# Mutating a minibinder against an ArsR family regulator

The starting design is a 63-residue minibinder with two helices joined by a loop. Its first helix lies along the target, an ArsR family transcriptional regulator from Pseudomonadota, while the loop and second helix add contacts alongside.

Target sequence: MMDPARTHQKVPVTDLDRSACLGPDGAVMHVTRCLKMISGRWKLPILFRLYADGMQRSSLLLRDISDVSQKMLTQHLRELEADRLIRRIDFGETPPRVEYRLTDRGEALMPVLLAARQFSEDHDQASDRAGDRLRAHGSFRPRG

Starting binder: SGEEEERKQRILRRFDDVQKAFIKFLKFLKDQGDEPDVTDKSIKKTDKFFDILRDELEEKLNQ

Predicted starting complex, target first:
Amino acid sequence: MMDPARTHQKVPVTDLDRSACLGPDGAVMHVTRCLKMISGRWKLPILFRLYADGMQRSSLLLRDISDVSQKMLTQHLRELEADRLIRRIDFGETPPRVEYRLTDRGEALMPVLLAARQFSEDHDQASDRAGDRLRAHGSFRPRG
Amino acid sequence: SGEEEERKQRILRRFDDVQKAFIKFLKFLKDQGDEPDVTDKSIKKTDKFFDILRDELEEKLNQ
């Protein structure tokens, strides 16, 4: 056994270890599960708004997320709730007041999404330098 | 160059942050009992998967 639980030092991964790690019962399953939870054009915008602003009414989400229709917003909220990333809170008021917030599971997922965003931003800068007559600006925006 | 090496190390550090955050999320799922497929064994396999991807990324950055 060549890799007895080392996280700080890299040892070459054997072909057998690689096969076991990439099989459907390992890492691919978990990465696929996570991607399915956030699949859909509007799920990430919803999650980031709730992370930034806290509990929100669907009408404010509809206003603040550009180009989403009420139909698509409702669909995505239902899917996020089914995946237990958000929960719907009915305050029982007249007129009705219903809001959404991240669950503990949704809050636990957000560091993954934030880290992925930061990695993508830094990787995009490297890609721009390597393959683009980039206009010498420090981001993907069209000015430098 | 020093600037190129710093950029490569920053990208690798960001990848390590992603790996750490994802493993932490999987441990959260295991501890809550919400996902029976999330086990110590599957988390270890996932951690090794990220190690493989990191080695591939590092190789690409050195090209």
């Amino acid at each position: 056994m060549m890799d007895p639980a080392r996280t700080h030092q890299k040892v070459p991964v054997t072909d057998l270890d690689r096969s076991a790690c990439l099989g459907p019962d390992g890492a691919v399953m978990h990465v696929t599960r996570c991607l399915k939870m956030i699949s859909g054009r509007w799920k990430l915008p919803i999650l980031f708004r709730l992370y930034a602003d806290g509990m929100q009414r669907s009408s404010l989400l509809l206003r603040d997320i550009s180009d989403v229709s009420q139909k698509m917003l409702t669909q995505h909220l239902r899917e996020l709730e089914a995946d237990r990333l958000i929960r719907r809170i009915d305050f029982g008021e007249t007129p009705p007041r219903v809001e959404y917030r991240l669950t503990d599971r949704g809050e636990a997922l957000m560091p993954v999404l934030l880290a992925a965003r930061q990695f993508s931003e830094d990787h995009d800068q490297a890609s721009d330098r390597a393959g683009d007559r980039l206009r010498a600006h420090g981001s993907f925006r069209p000015r430098g | 160059s020093g600037e190129e090496e710093e950029r490569k190390q920053r990208i690798l550090r960001r990848f390590d942050d992603v790996q750490k955050a994802f493993i932490k999320f999987l441990k959260f799922l295991k501890d809550q009992g919400d996902e029976p497929d999330v086990t110590d064994k599957s988390i270890k396999k996932t951690d090794k998967f990220f190690d493989i991807l990191r080695d591939e990324l590092e190789e690409k950055l050195n090209q």

All structures and binding changes here come from computation, not laboratory measurement. Each step mutates the incumbent, the best binder so far, and mutations carry forward only when the variant replaces it.

## Leu26Ile and Phe49Lys

Is the Leu26Ile, Phe49Lys variant a stronger binder? No, it is predicted to be weaker. Ile26, in the first helix, still touches target His30. In the second, Lys49 keeps target Ala27 and hydrogen-bonds to Ala20's backbone, but loses the ring's packing on Leu22. Salt bridges to target Arg33 and Lys10 also disappear.

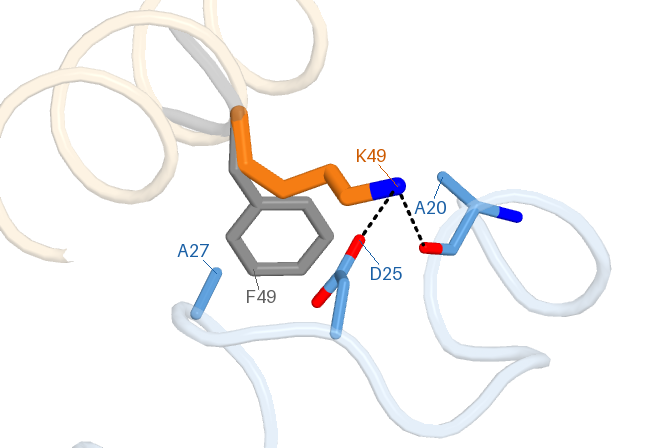
Phe49Lys near target Ala20, Asp25 and Ala27, with the old binder overlaid on the new pose (old side chain gray, new orange, target blue). The close-ups each come from a single predicted structure, whose polar contacts are dashed; the description keeps to bonds found in a majority of the models.

## Val18Thr and Glu35Gln

Are Val18Thr and Glu35Gln neutral for binding? No, they are predicted to be severely detrimental, leaving no reliable pose. Val18 rests on target Ala115, and the loop's Glu35 pairs with target Arg84 and Arg105. Adding a hydroxyl to a nonpolar contact or removing the charge could each hurt.

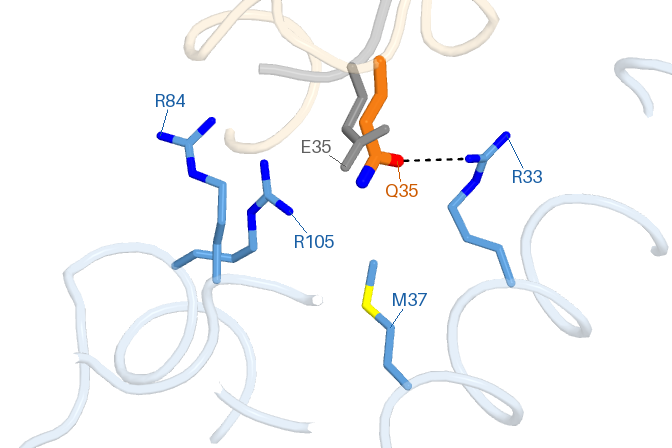
Glu35Gln with target Arg33, Met37, Arg84 and Arg105.

## Asp34Asn and Asp55Gly

In which direction do Asp34Asn and Asp55Gly push binding? Downward, in the prediction. The loop's Asp34 loses its salt bridges to target Arg84 and Arg105, and Asp55 loses its bridge to target Lys10. Neither uncharged replacement makes steady contact, and glycine may also loosen the second helix.

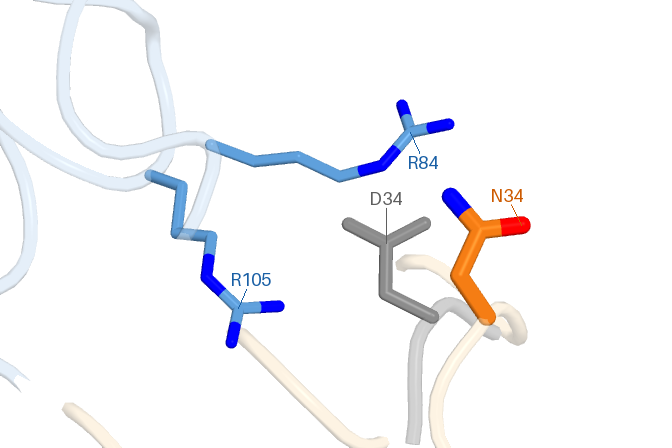
Asp34Asn with target Arg84 and Arg105.

## Phe25Glu

Does Phe25Glu make a stronger binder? No, predicted binding is far weaker, and the pose becomes uncertain. Phe25 sits on target Ala108, Leu109 and Val112, a nonpolar patch that probably cannot compensate for burying a carboxylate.

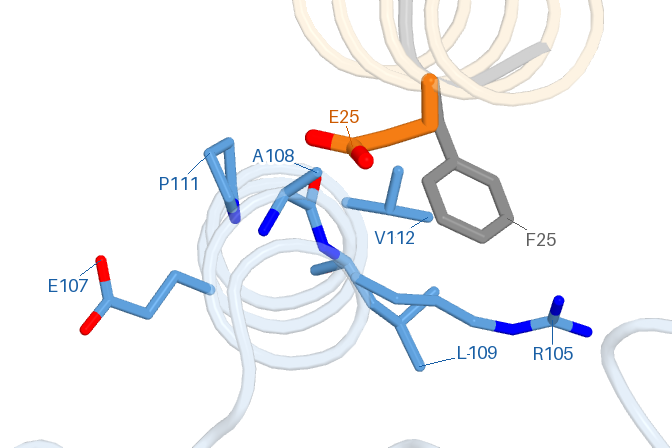
Phe25Glu, overlaid on the earlier pose, near target Arg105, Ala108, Leu109 and Val112.

## Ala21Gln

Is Ala21Gln a neutral change? No, it is computed to be beneficial, and the variant becomes the incumbent. Like alanine, Gln21 touches target Pro111 and Val112, though its longer chain may cover them more fully. The gain comes despite losing binder Asp55's bridge to target Lys10.

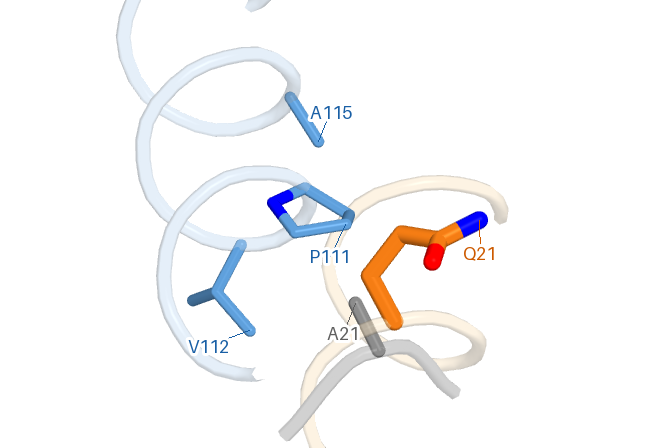
Ala21Gln with target Pro111, Val112 and Ala115.

## Gln21Tyr and Ser42Leu

Which way do Gln21Tyr and Ser42Leu move binding? Predicted binding falls. Tyr21 keeps target Pro111 and Val112, while Leu42 touches target His30 without serine's hydrogen bond. Binder Phe22 loses His30 and Phe25 loses Val112, suggesting that the added bulk disturbs neighboring packing.

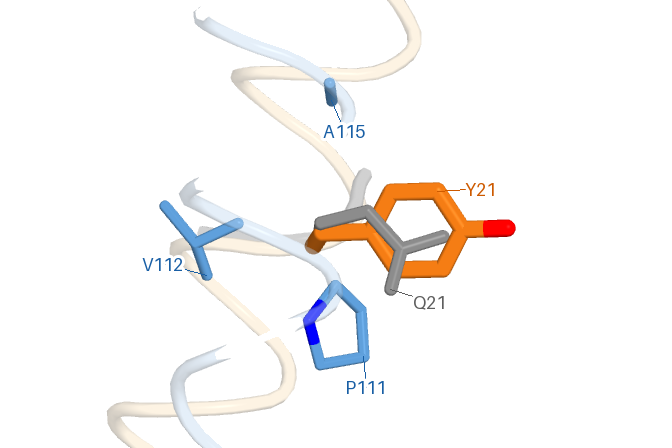
Gln21Tyr with target Pro111, Val112 and Ala115.

## Arg7Met and Ile52Asp

Is the Arg7Met, Ile52Asp variant a stronger binder? Yes, it is predicted to be stronger and becomes the incumbent. Met7 keeps target Ala126 and adds Arg129, which may welcome a neutral neighbor over another arginine. Asp52 gives up isoleucine's contact with target Cys21. Elsewhere, binder Ile11 gains target Phe119 and Phe50 gains target Val31. Neither mutation can be credited alone.

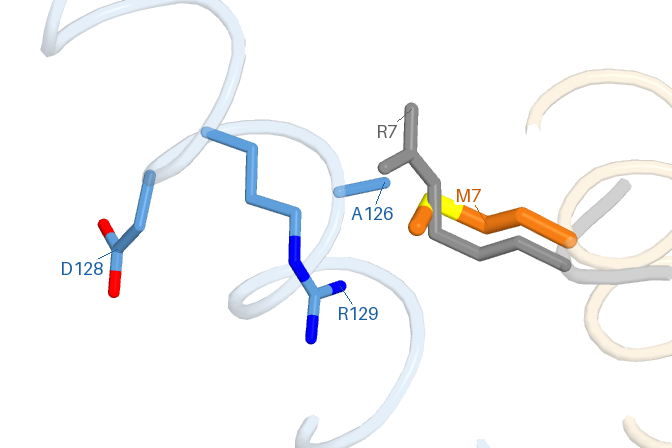
Arg7Met with target Ala126, Asp128 and Arg129.

## Ile11Leu and Phe49Gln

Do Ile11Leu and Phe49Gln leave binding unchanged? No, the modelled effect is detrimental. Leu11 extends from target Phe119 to Asp122 and His123. Gln49 hydrogen-bonds to target Ala27's backbone but loses the ring's contacts with Val28 and Val31. As with Lys49, a hydrogen bond may be poor payment for nonpolar packing.

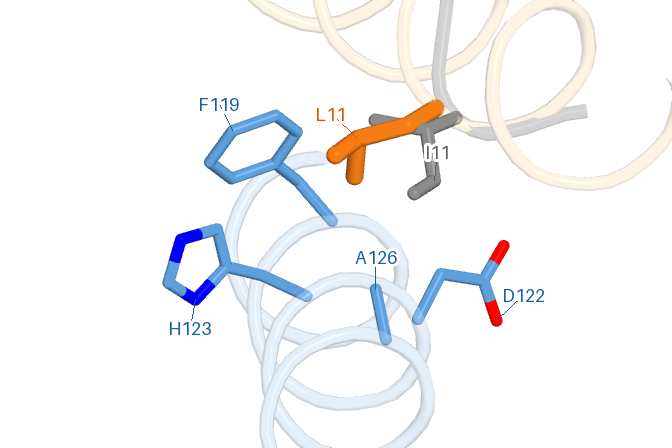
Ile11Leu with target Phe119, Asp122, His123 and Ala126.

## Arg14Ser and Glu35Arg

Where do Arg14Ser and Glu35Arg push binding? Upward, by prediction, giving a new incumbent. Ser14 still touches target Gln118 and Phe119, and replaces the salt bridge to Asp122 with a hydrogen bond. Arg35 abandons target Arg84 and Arg105 and sits near the like-charged Arg33.

These changes alone hardly explain a gain. However, binder Ile11 now reaches target Asp122, Phe25 reaches target Met37, and Gln32 hydrogen-bonds to target Arg105, so the helix may be seated better.

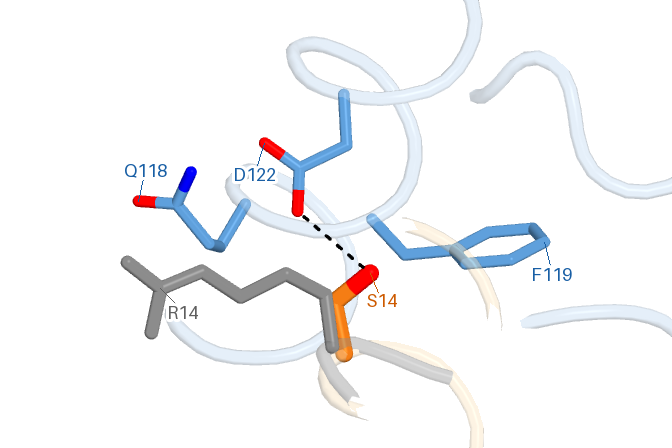
Arg14Ser with target Gln118, Phe119 and Asp122.

## Glu3Tyr

Does Glu3Tyr strengthen binding? No, it is expected to bind about as well, so the incumbent stays. Near the binder's tip, a salt bridge to target Arg129 becomes packing against that residue, and binder Met7 loses its own contact there. The exchanges may roughly cancel.

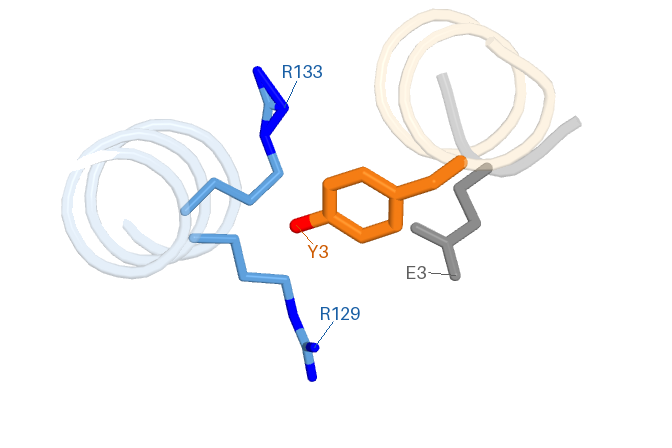
Glu3Tyr with target Arg129 and Arg133.

## Ser14Asn and Phe25Met

Are Ser14Asn and Phe25Met neutral? No, predicted binding drops sharply, with no dependable placement. Asparagine may crowd serine's spot beside target Gln118, Phe119 and Asp122. Flexible methionine may fill the site between target Met37 and Val112 less well than a ring.

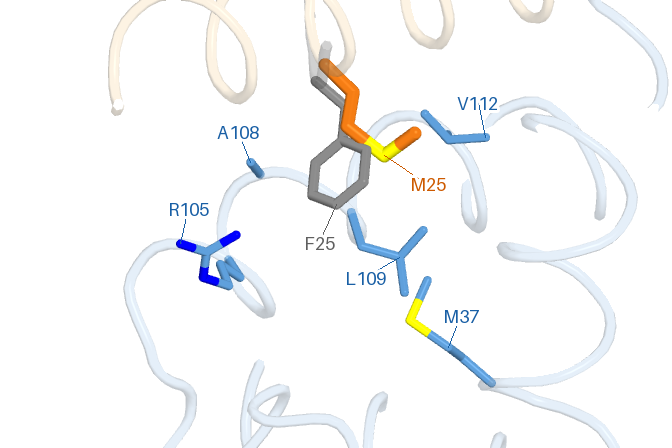
Phe25Met with target Met37, Arg105, Ala108, Leu109 and Val112.

## Ser14Lys and Phe22Leu

In which direction do Ser14Lys and Phe22Leu send binding? Steeply downward, in the model. Lys14 forms a salt bridge with target Asp122, but the pose shifts. Where Phe22 packs against target His30, Val31 and Cys34, the smaller Leu22 only grazes Val31, Cys34 and Val112, suggesting an underfilled site.

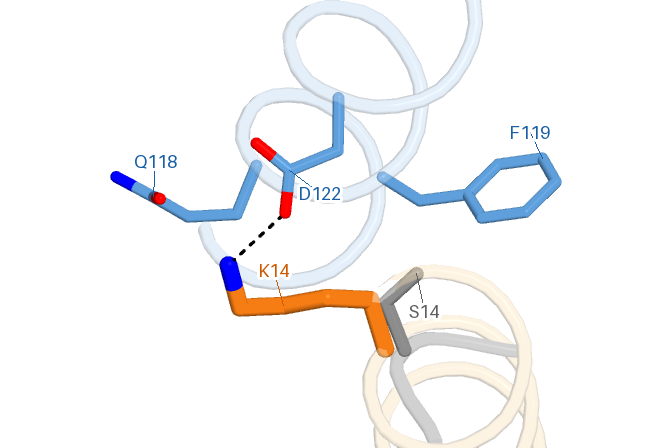
Ser14Lys with target Gln118, Phe119 and Asp122.

## Phe50Ala and Leu57Val

Is the Phe50Ala, Leu57Val variant a stronger binder? No, it is computed to be weaker. Both second-helix side chains shrink, and position 50 loses target Val31 while position 57 loses target Phe119. The replacements are probably too short to reach.

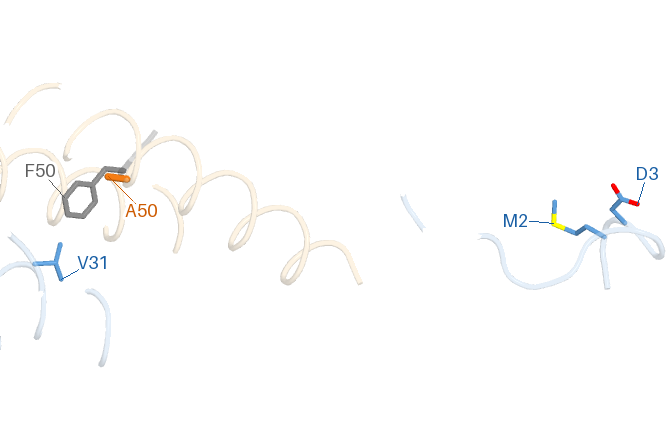
Phe50Ala with target Met2, Asp3 and Val31.

## Phe15Arg and Phe22His

Is pairing Phe15Arg with Phe22His a neutral change? No, it is predicted to be very damaging, and no trustworthy pose emerges. Phe15 lies against target Phe119, and Phe22 against target His30, Val31 and Cys34. A charge and a smaller, polar ring probably suit these largely nonpolar surfaces poorly.

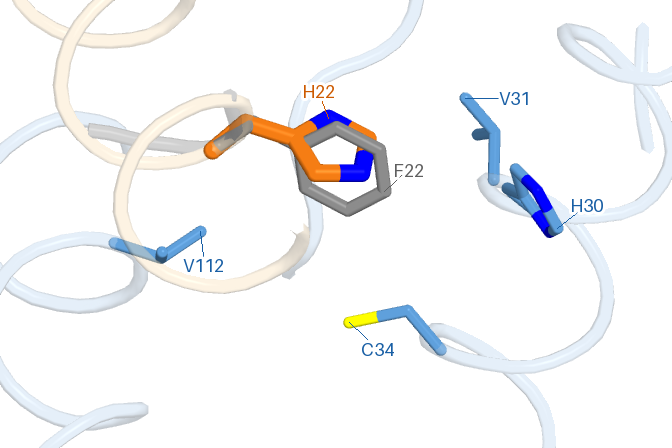
Phe22His, overlaid on the earlier pose, near target His30, Val31, Cys34 and Val112.

## Ser14Arg and Gln21Ala

Which way do Ser14Arg and Gln21Ala take binding? Far downward, by prediction. Both restore starting residues: Arg14 regains its salt bridge to target Asp122, and Ala21 still touches target Pro111 and Val112. The contacts do not explain the drop, but it agrees with the earlier gains when these residues were replaced.

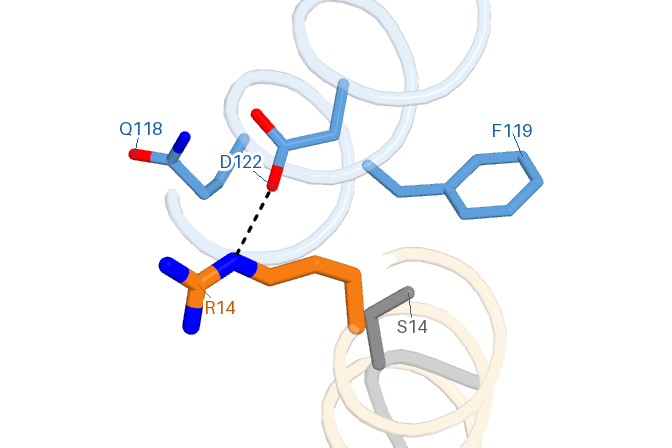
Ser14Arg with target Gln118, Phe119 and Asp122.

## Phe25Trp

Does Phe25Trp give a stronger binder? No, predicted binding is about the same, and the incumbent remains. Trp25 keeps target Arg105, Ala108, Leu109 and Val112 but loses Met37, and binder Gln32 loses its hydrogen bond. The site seems to accept a larger ring without rewarding it.

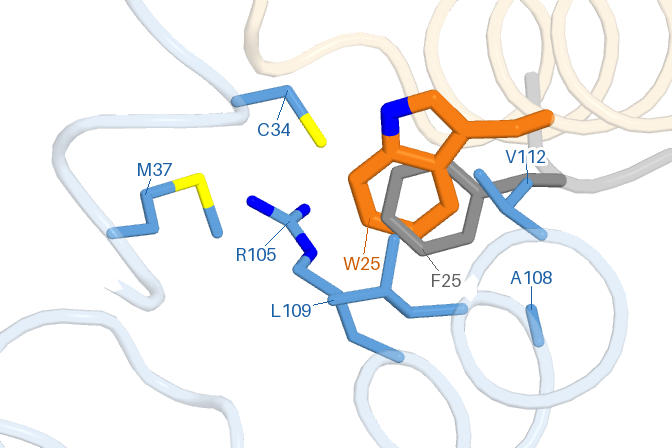
Phe25Trp with target Cys34, Met37, Arg105, Ala108, Leu109 and Val112.

## Val18Gln and Gln21Tyr

Are Val18Gln and Gln21Tyr neutral together? No, predicted binding is much weaker, and the binder's placement is doubtful. Glutamine puts a longer, polar chain where valine meets target Ala115, and tyrosine adds bulk by target Pro111 and Val112. Either could obstruct the helix.

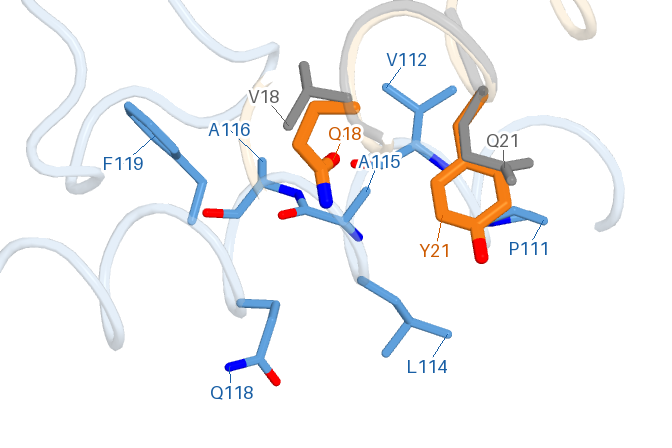
Gln21Tyr and Val18Gln, overlaid on the earlier pose, near target Pro111, Val112, Ala115 and Phe119.

## What this target wants

The best design carries Arg7Met, Arg14Ser, Ala21Gln, Glu35Arg and Ile52Asp. It is predicted to bind far better than the start, with a confidently modelled interface.

Final binder: SGEEEEMKQRILRSFDDVQKQFIKFLKFLKDQGDRPDVTDKSIKKTDKFFDDLRDELEEKLNQ

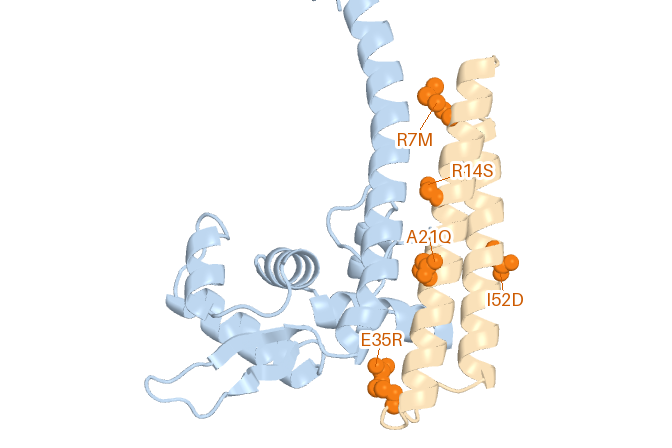
The final complex, with the target pale blue, the binder pale orange and side chains that differ from the start as orange spheres.

The predictions favor a nonpolar face on the binder's first helix: Phe15 on target Phe119, compact Val18 on Ala115, Phe22 by Val31 and Cys34, and an aromatic ring at 25 over Ala108, Leu109 and Val112. Beside these, they favor glutamine at 21, small serine at 14 and methionine at 7.

In the binder's loop, they favor keeping Asp34 against target Arg84 and Arg105, while an acid at 35 is dispensable. The second helix fares best with Ser42 bonding to target His30 and with Phe49, Phe50 and Leu57 supplying nonpolar bulk.

Only positions 3, 21 and 25 are tested singly, so the other preferences are less certain. Overall, the predictions argue against putting charge or polarity into the nonpolar face, shrinking its rings, or trading packing for an extra hydrogen bond or salt bridge.